# Minibinder mutations against a lipocalin-like domain-containing protein from Pedobacter suwonensis

Target sequence: MVTLFLNLFFAFSTVTNPLNLVDQTVKPVTAATAPPRFEGTWKYVVMDEQGVPESQFTLTLHQEENRVKGQYCAITQSGGKTDCEPDVVYNLQGTIQKGKLIGRFYSFFGMPKDKGSFELSFLPGQRLQWKVTHPTKSVYYAPEHCVLKPVKQP

Starting binder: MTRREIKGQIKMILKQLREINEELKELKAERKRLGRIDPHVEKNISILERQRKALKEKLRGLLAELAALEDPELPEFQRQFAEIEADERANP

Folding the sequences together gives this model.
């Protein structure tokens, strides 16, 4: 019942933020009940002494309600290891539970069934904490733990 | 991007391309040795070949940005890229 109310509001209702389109008798979504927004692109970078990126970890996340899917790109050893996929391939999937994203991942160089687990949570200042909670069986190059910052859309 | 950031990315991409080419040599030798289709070997070759193509496109863009800045390191980066491409031609 509440779900039907929310489907339409996001585009066009005025009351909480948005604007009416399809259904328009609809009450505004209250800010107190909105799930955290993991949507977007998040990045972690470590530079060496010469200004070369030693490590990069990028998360591109798409959120629908409490479900999130996405794709990572992990580059380590100043480019010596690249766990990335140039095509759009979602190697991350999870759900939001108690304000955290709890999910599964696989390395692009491993089998998709060889999954690890991860957790994403917010820190103050629009920061996102990534943590691997269970590794894959084979090697992966995503960091065990890092803090990412949002990337502006181009 | 700043001049320093552009050069940092160029250096990283050149290393990525060298590593990709070394990994492709190893996988293609494995393919030959097995004498059969291994789905993992073929998947990894496919990913690496797509990575190489995408990284070269990005590298060309960054080199063009550096050229617009008239950066004195551009010729050396161009030389390194040419070496990488020559190695590719020698190991199809």
């Amino acid at each position: 019942m509440v779900t039907l109310f929310l489907n339409l509001f996001f585009a066009f209702s005025t009351v909480t933020n948005p604007l009416n389109l399809v259904d328009q008798t609809v009450k505004p979504v209250t800010a107190a009940t909105a799930p955290p927004r993991f949507e977007g692109t998040w990045k972690y970078v470590v530079m060496d002494e010469q200004g070369v990126p030693e490590s990069q970890f990028t998360l591109t996340l798409h959120q629908e309600e409490n479900r999130v899917k996405g794709q990572y790109c992990a580059i380590t050893q100043s480019g010596g290891k690249t766990d990335c996929e140039p095509d759009v391939v979602y190697n991350l999937q999870g759900t939001i539970q108690k304000g955290k994203l709890i999910g599964r991942f696989y390395s692009f160089f491993g089998m998709p069934k060889d999954k690890g687990s991860f957790e994403l949570s917010f820190l103050p200042g629009q920061r996102l904490q990534w943590k691997v909670t269970h590794p894959t069986k084979s090697v992966y190059y995503a960091p065990e733990h890092c803090v990412l910052k949002p990337v502006k859309q181009p | 991007m700043t001049r320093r950031e552009i050069k940092g990315q160029i250096k990283m991409i050149l290393k990525q391309l060298r590593e990709i080419n070394e990994e492709l040599k190893e996988l293609k030798a494995e393919r030959k040795r097995l004498g059969r289709i291994d789905p993992h070997v073929e998947k990894n070759i496919s990913i690496l070949e797509r990575q190489r193509k995408a990284l070269k496109e990005k590298l060309r863009g960054l080199l063009a940005e550096l050229a617009a800045l008239e950066d004195p390191e551009l010729p050396e980066f161009q030389r390194q890229f040419a070496e990488i491409e020559a190695d590719e031609r020698a190991n199809p």

All structures here are computed, and the effects on binding are predictions that have not been tested experimentally.

## 1. M12F

M12F, in the binder's first helix, gave a large predicted loss. Methionine had packed against target P53, Q56 and I75, whereas the phenylalanine variant could not be placed with confidence. A flexible chain may fit among these residues more easily than a rigid ring. The starting sequence remained the working design.

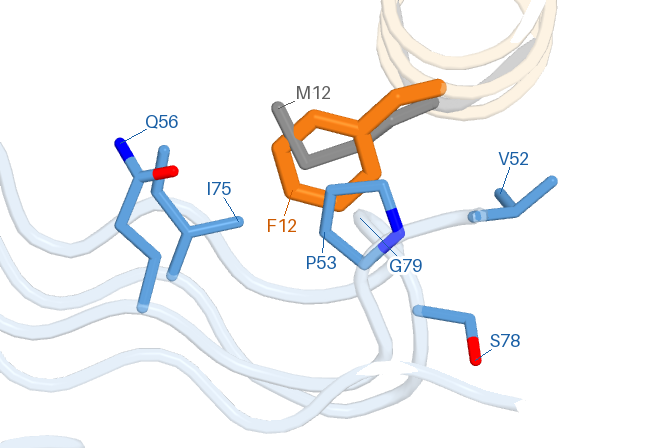
M12F near target P53, Q56 and I75, with the old side chain in gray, the new one in orange and target residues in blue. Here and below, any dashes link polar atoms that lie close in one sampled model; the discussion ignores those that don't recur across predictions.

## 2. R50A

R50A, in the second helix, also produced a large predicted loss and was dropped. Arginine had formed salt bridges with E85 and D87 on a target loop, and the variant had no reliable binding arrangement. Alanine has neither the reach nor the charge to pair with those acids, which probably mattered.

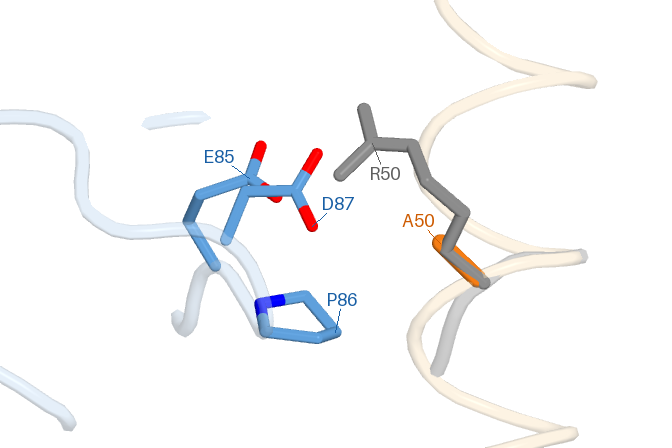
R50A laid onto the earlier design's pose, beside target E85, P86 and D87.

## 3. K15F

The predicted loss from K15F was large, so lysine stayed. On the first helix, it had hydrogen-bonded to the backbone of target Q77 and rested against S78 and G79. Phenylalanine lay against S78, G79 and G80, but its ring cannot donate a hydrogen bond. Binder M12 also lost contact with target Q56, and binder Q16 with target I75. This loop seemed to need a polar partner as well as packing.

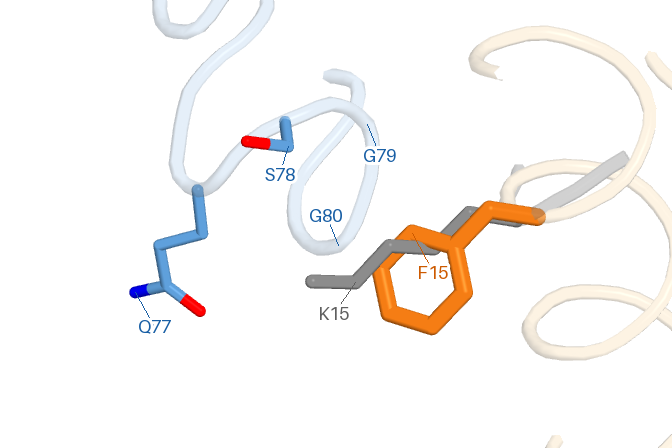
K15F beside target Q77, S78, G79 and G80.

## 4. E19G

E19G led to a predicted loss and was discarded. The first-helix glutamate had packed against target G80, which glycine only grazed. One turn away, binder K15 lost its backbone hydrogen bond to target Q77 and its contact with G79. Removing the side chain may have loosened this area, and glycine also tends to destabilize helices.

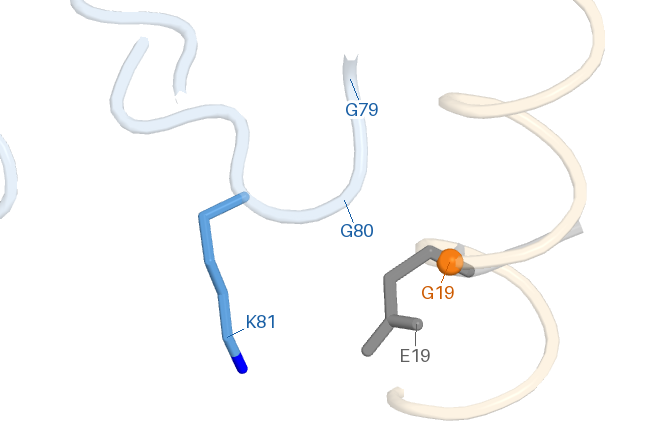
E19G next to target G79, G80 and K81.

## 5. N44W

With N44W came a large predicted loss, and the mutation was not kept. Asparagine on the second helix had sat against target F109, while the tryptophan variant yielded no dependable model of the complex. An aromatic neighbor can suit phenylalanine, but tryptophan may have been too bulky here.

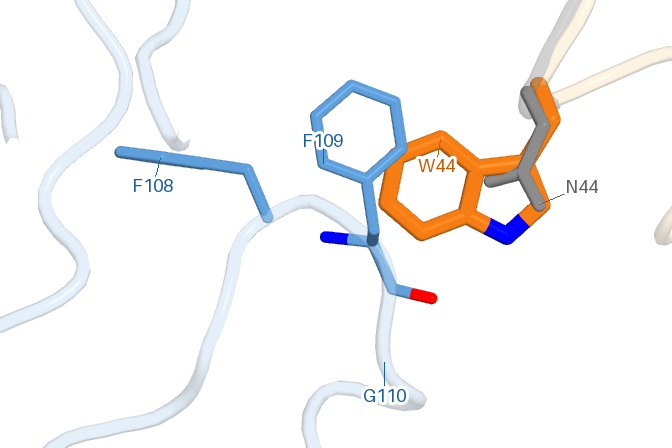
N44W superimposed on the earlier design's pose, near target F108, F109 and G110.

## 6. E19L

E19L brought a predicted loss, leaving the working design unchanged. Leucine packed against target G80 as glutamate had, but its neighbors suffered. Binder K15 lost contact with target G79, binder Q16 with target I75, and binder E23 no longer formed its salt bridge to target K81. A branched, nonpolar side chain may have sat awkwardly against the exposed backbone.

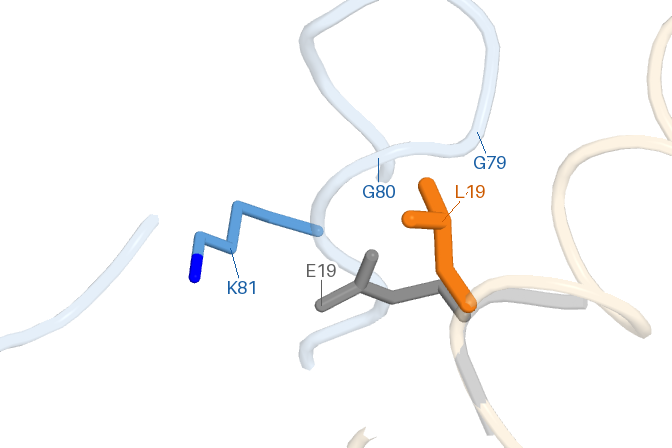
E19L alongside target G79, G80 and K81.

## 7. Q16R

A large predicted loss followed Q16R, which was set aside. Glutamine on the first helix had packed against target I75 and G79 and hydrogen-bonded to T82. Arginine kept the G79 and T82 interactions and added hydrogen bonds to the G79 and G80 backbone, but left I75. Binder K15 also lost target G79, and binder H40 lost target M111. The added bonds apparently could not make up for a poorer fit.

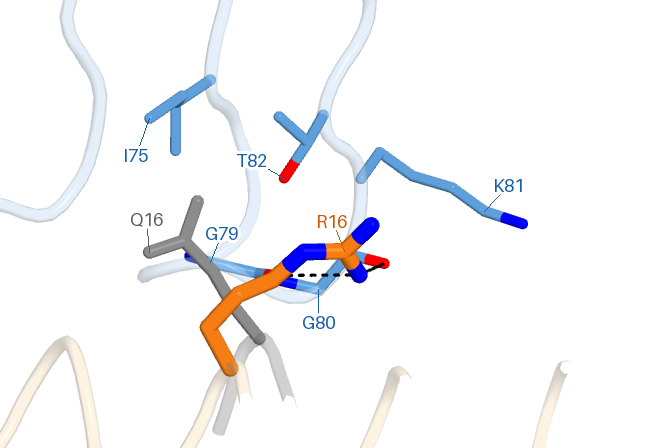
Q16R among target I75, G79, G80, K81 and T82.

## 8. Q16L

Q16L likewise caused a large predicted loss, and glutamine was retained. How the variant would sit on the target was uncertain. Leucine might suit target I75, but it cannot reproduce glutamine's hydrogen bond to T82, so hydrophobicity alone was probably insufficient.

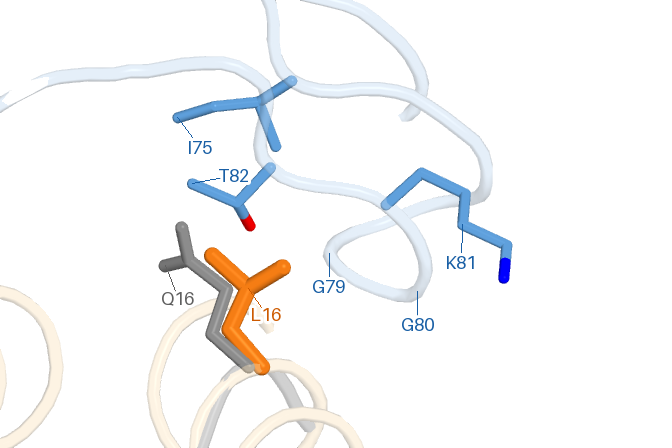
L16 from the Q16L variant placed on the earlier design's pose, near target I75, G79 and T82.

## 9. L48E

For L48E, the outcome was a large predicted loss, so it went no further. The second-helix leucine had packed against target F109, and no convincing pose emerged with glutamate. Putting a carboxylate against a nonpolar ring plausibly cost hydration without offering a charge partner.

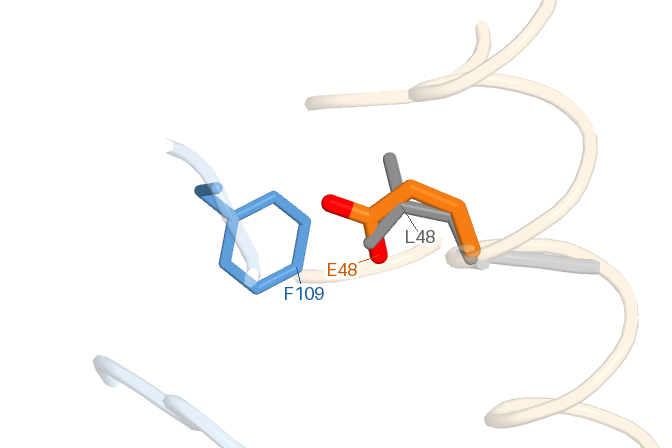
L48E overlaid on the earlier design's pose, beside target F109.

## 10. E19N

E19N gave a predicted gain and became the working design. Asparagine packed against target G80, just as glutamate had. Elsewhere, binder K15, H40 and N44 lost their contacts with target G79, M111 and F109, respectively, so the contacts did not explain the gain. Given the glycine and leucine results, a compact, neutral, polar side chain may suit this spot.

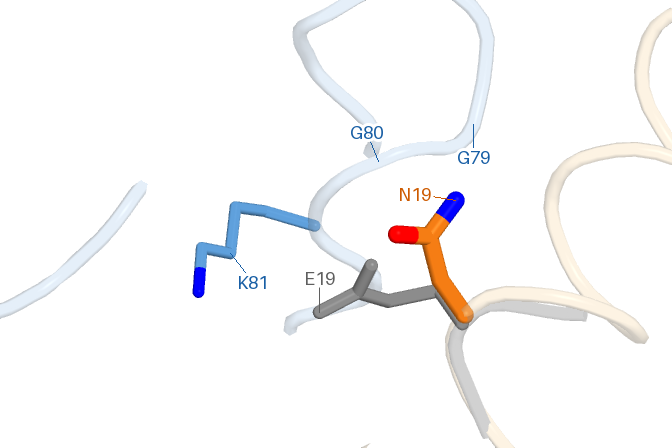
E19N facing target G79, G80 and K81.

## 11. K43V

K43V left predicted binding essentially unchanged and was not adopted. In the working design, this second-helix lysine hydrogen-bonded to the backbone of target F108 and G110. Valine gave up those bonds and packed against M111. Meanwhile, binder N44 gained packing and a backbone hydrogen bond with target F109, and binder I47 reached target E85. These additions may have offset the missing bonds.

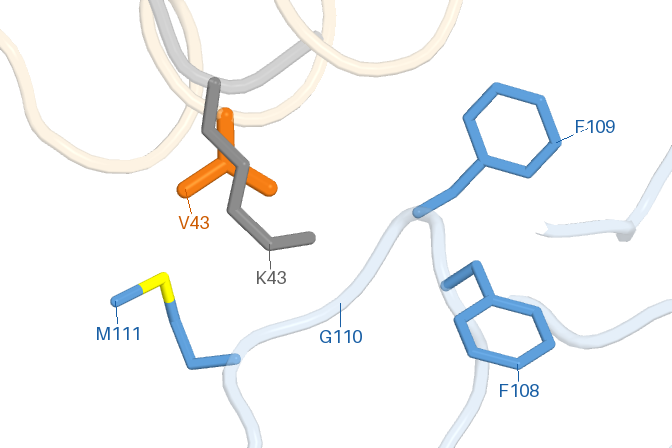
K43V by target F108, F109, G110 and M111.

## 12. R50M

R50M resulted in a large predicted loss, so arginine stayed. Methionine packed against target P86 in place of the salt bridges to E85 and D87, and binder K43 lost its hydrogen bond to the target F108 backbone. Since both alanine and this longer neutral residue fared badly, positive charge was the likely requirement.

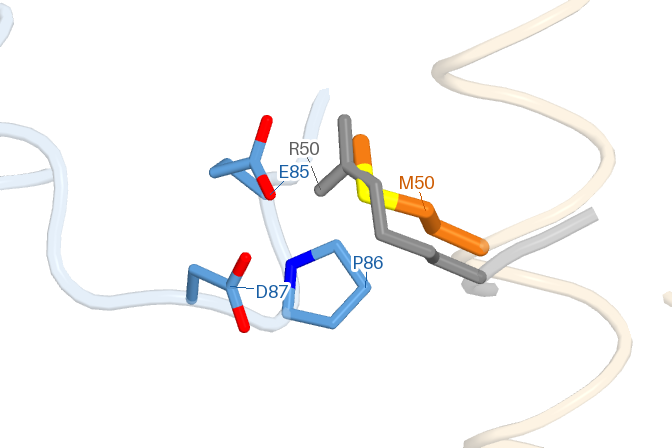
R50M next to target E85, P86 and D87.

## 13. K43Q

K43Q made no appreciable difference to predicted binding, and the working design kept lysine. Glutamine preserved the hydrogen bonds to the target F108 and G110 backbone, something an amide can do without a charge. Binder H40, N44 and R50 picked up contacts with target M111, F109 and P86, respectively, to no net benefit. Together with valine, this suggested a tolerant position.

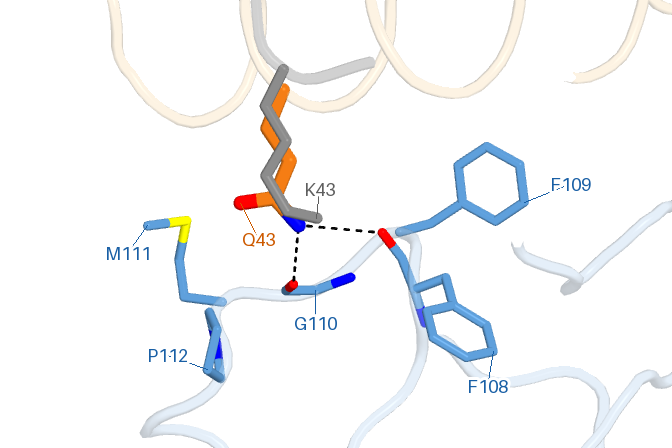
K43Q near the target loop residues F108 through P112.

## 14. I47R

I47R, in the second helix, produced a predicted gain and joined E19N in the working design. Isoleucine had packed against target F108 and F109. Arginine preserved that packing and added hydrogen bonds to the backbone of T82, C84 and F108. Its hydrocarbon stem can lie along aromatic rings while its tip donates to carbonyls, a likely reason for the gain.

Binder Q51 gave up its own bonds to the target T82 and C84 backbone, so arginine effectively took over that role. Binder H40 gained contacts with target G110 and M111, and binder N44 hydrogen-bonded to the target F109 backbone.

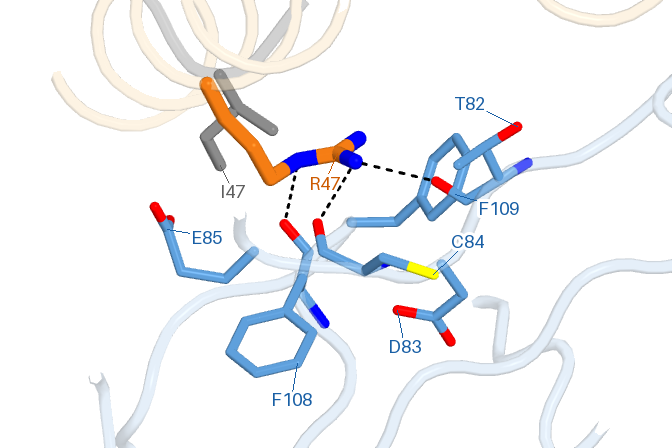
I47R among target T82, C84, F108 and F109.

## 15. Q16N

Q16N showed a large predicted loss and was not carried forward. Asparagine retained the hydrogen bond to target T82 and the contact with G79, but no longer touched I75. It has glutamine's amide on a chain shorter by one methylene, so reach seemed to matter along with polarity.

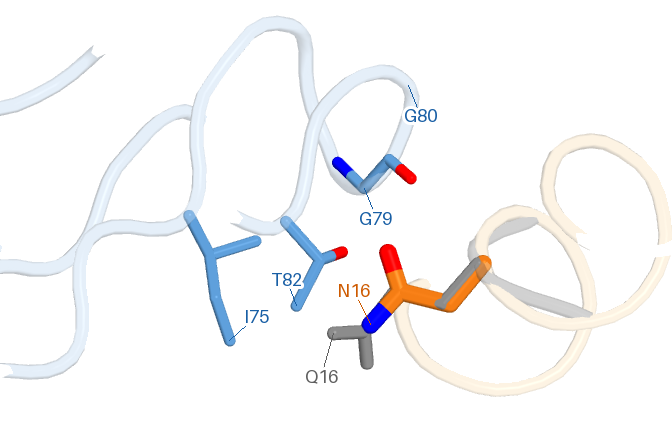
Q16N beside target I75, G79, G80 and T82.

## 16. Q16R

Tried on the updated working design, Q16R again gave a large predicted loss and was dropped. This time arginine packed against target I75 and G79 but lacked the T82 hydrogen bond, and binder N44 lost its packing against target F109. None of the replacements at position 16 had been seen to combine I75 packing with the T82 bond, which may explain the preference for glutamine.

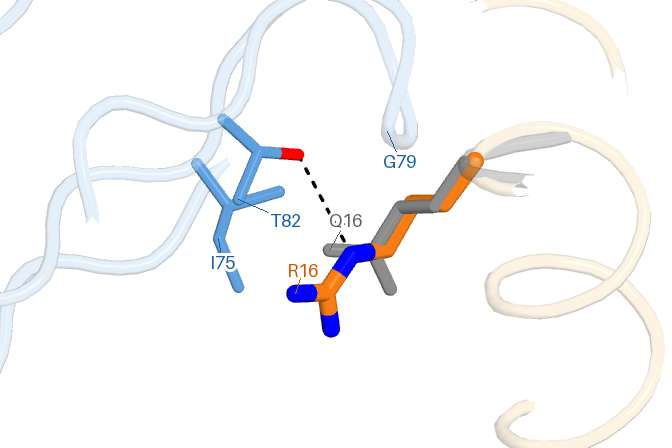
Q16R near target I75, G79 and T82.

## 17. Q51L

Predicted binding stayed about level with Q51L, so glutamine remained. Both residues packed against target T82 and P86 from the second helix. With binder R47 now supplying the backbone hydrogen bonds, position 51 apparently had little need for an amide.

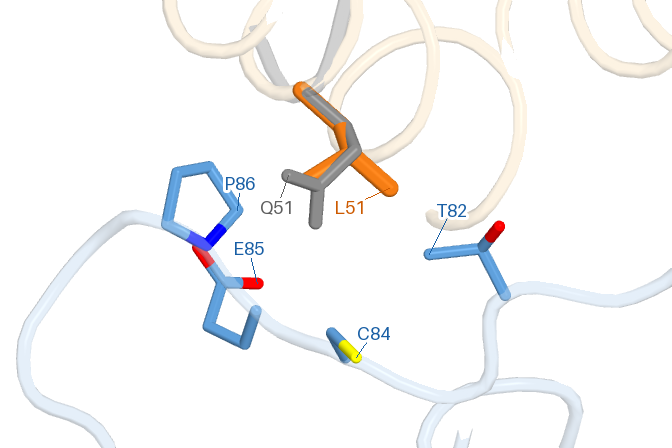
Q51L alongside target T82, C84, E85 and P86.

## 18. R4H

R4H yielded neither a clear predicted gain nor a loss, and it was not kept. Arginine near the start of the first helix had hydrogen-bonded to the backbone of target E49, whereas histidine only brushed Q50 and G51. That bond therefore seemed to contribute little.

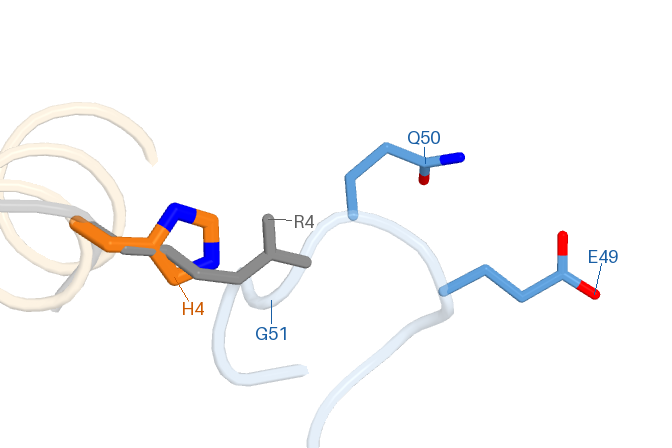
R4H close to target E49, Q50 and G51.

## The final design and what the target favors

The best design was the one from design 14, carrying E19N and I47R. It showed a large predicted gain over the start, and its interface was modeled with confidence.

Final binder: MTRREIKGQIKMILKQLRNINEELKELKAERKRLGRIDPHVEKNISRLERQRKALKEKLRGLLAELAALEDPELPEFQRQFAEIEADERANP

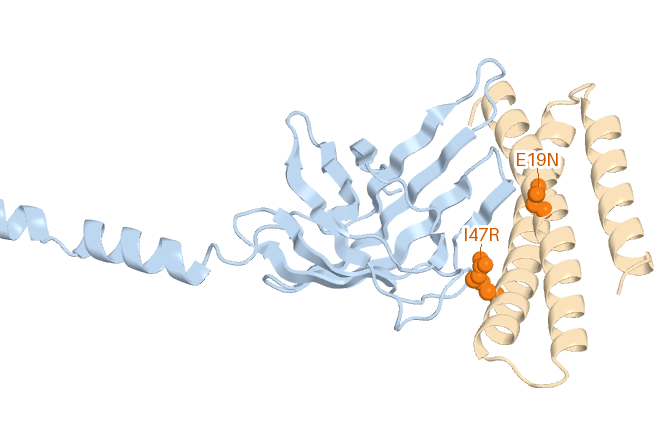
The final complex, with the target in pale blue, the binder in pale orange and the side chains changed by E19N and I47R as orange spheres.

On the binder's first helix, the predictions favored flexible M12 against target P53 and I75, and K15 as a hydrogen-bond donor to the target Q77 backbone. Position 16 favored glutamine, which both reached target I75 and bonded to T82. At position 19, asparagine suited target G80 better than glutamate, glycine or leucine. Binder E23 paired with target K81, though it was never mutated.

On the second helix, the predictions favored R47 to combine packing on target F108 and F109 with backbone hydrogen bonds, and positively charged R50 opposite target E85 and D87. Modestly sized N44 and nonpolar L48 were each preferred to the one alternative tried. Binder positions 4 and 43 tolerated the changes tested, as did 51 once R47 was present.

The predictions argued against aromatic bulk at binder positions 12, 15 and 44, an acid at 48, a neutral residue at 50, and replacing Q16. Overall, they favored side chains that could pack closely while also satisfying the target's exposed backbone and charges.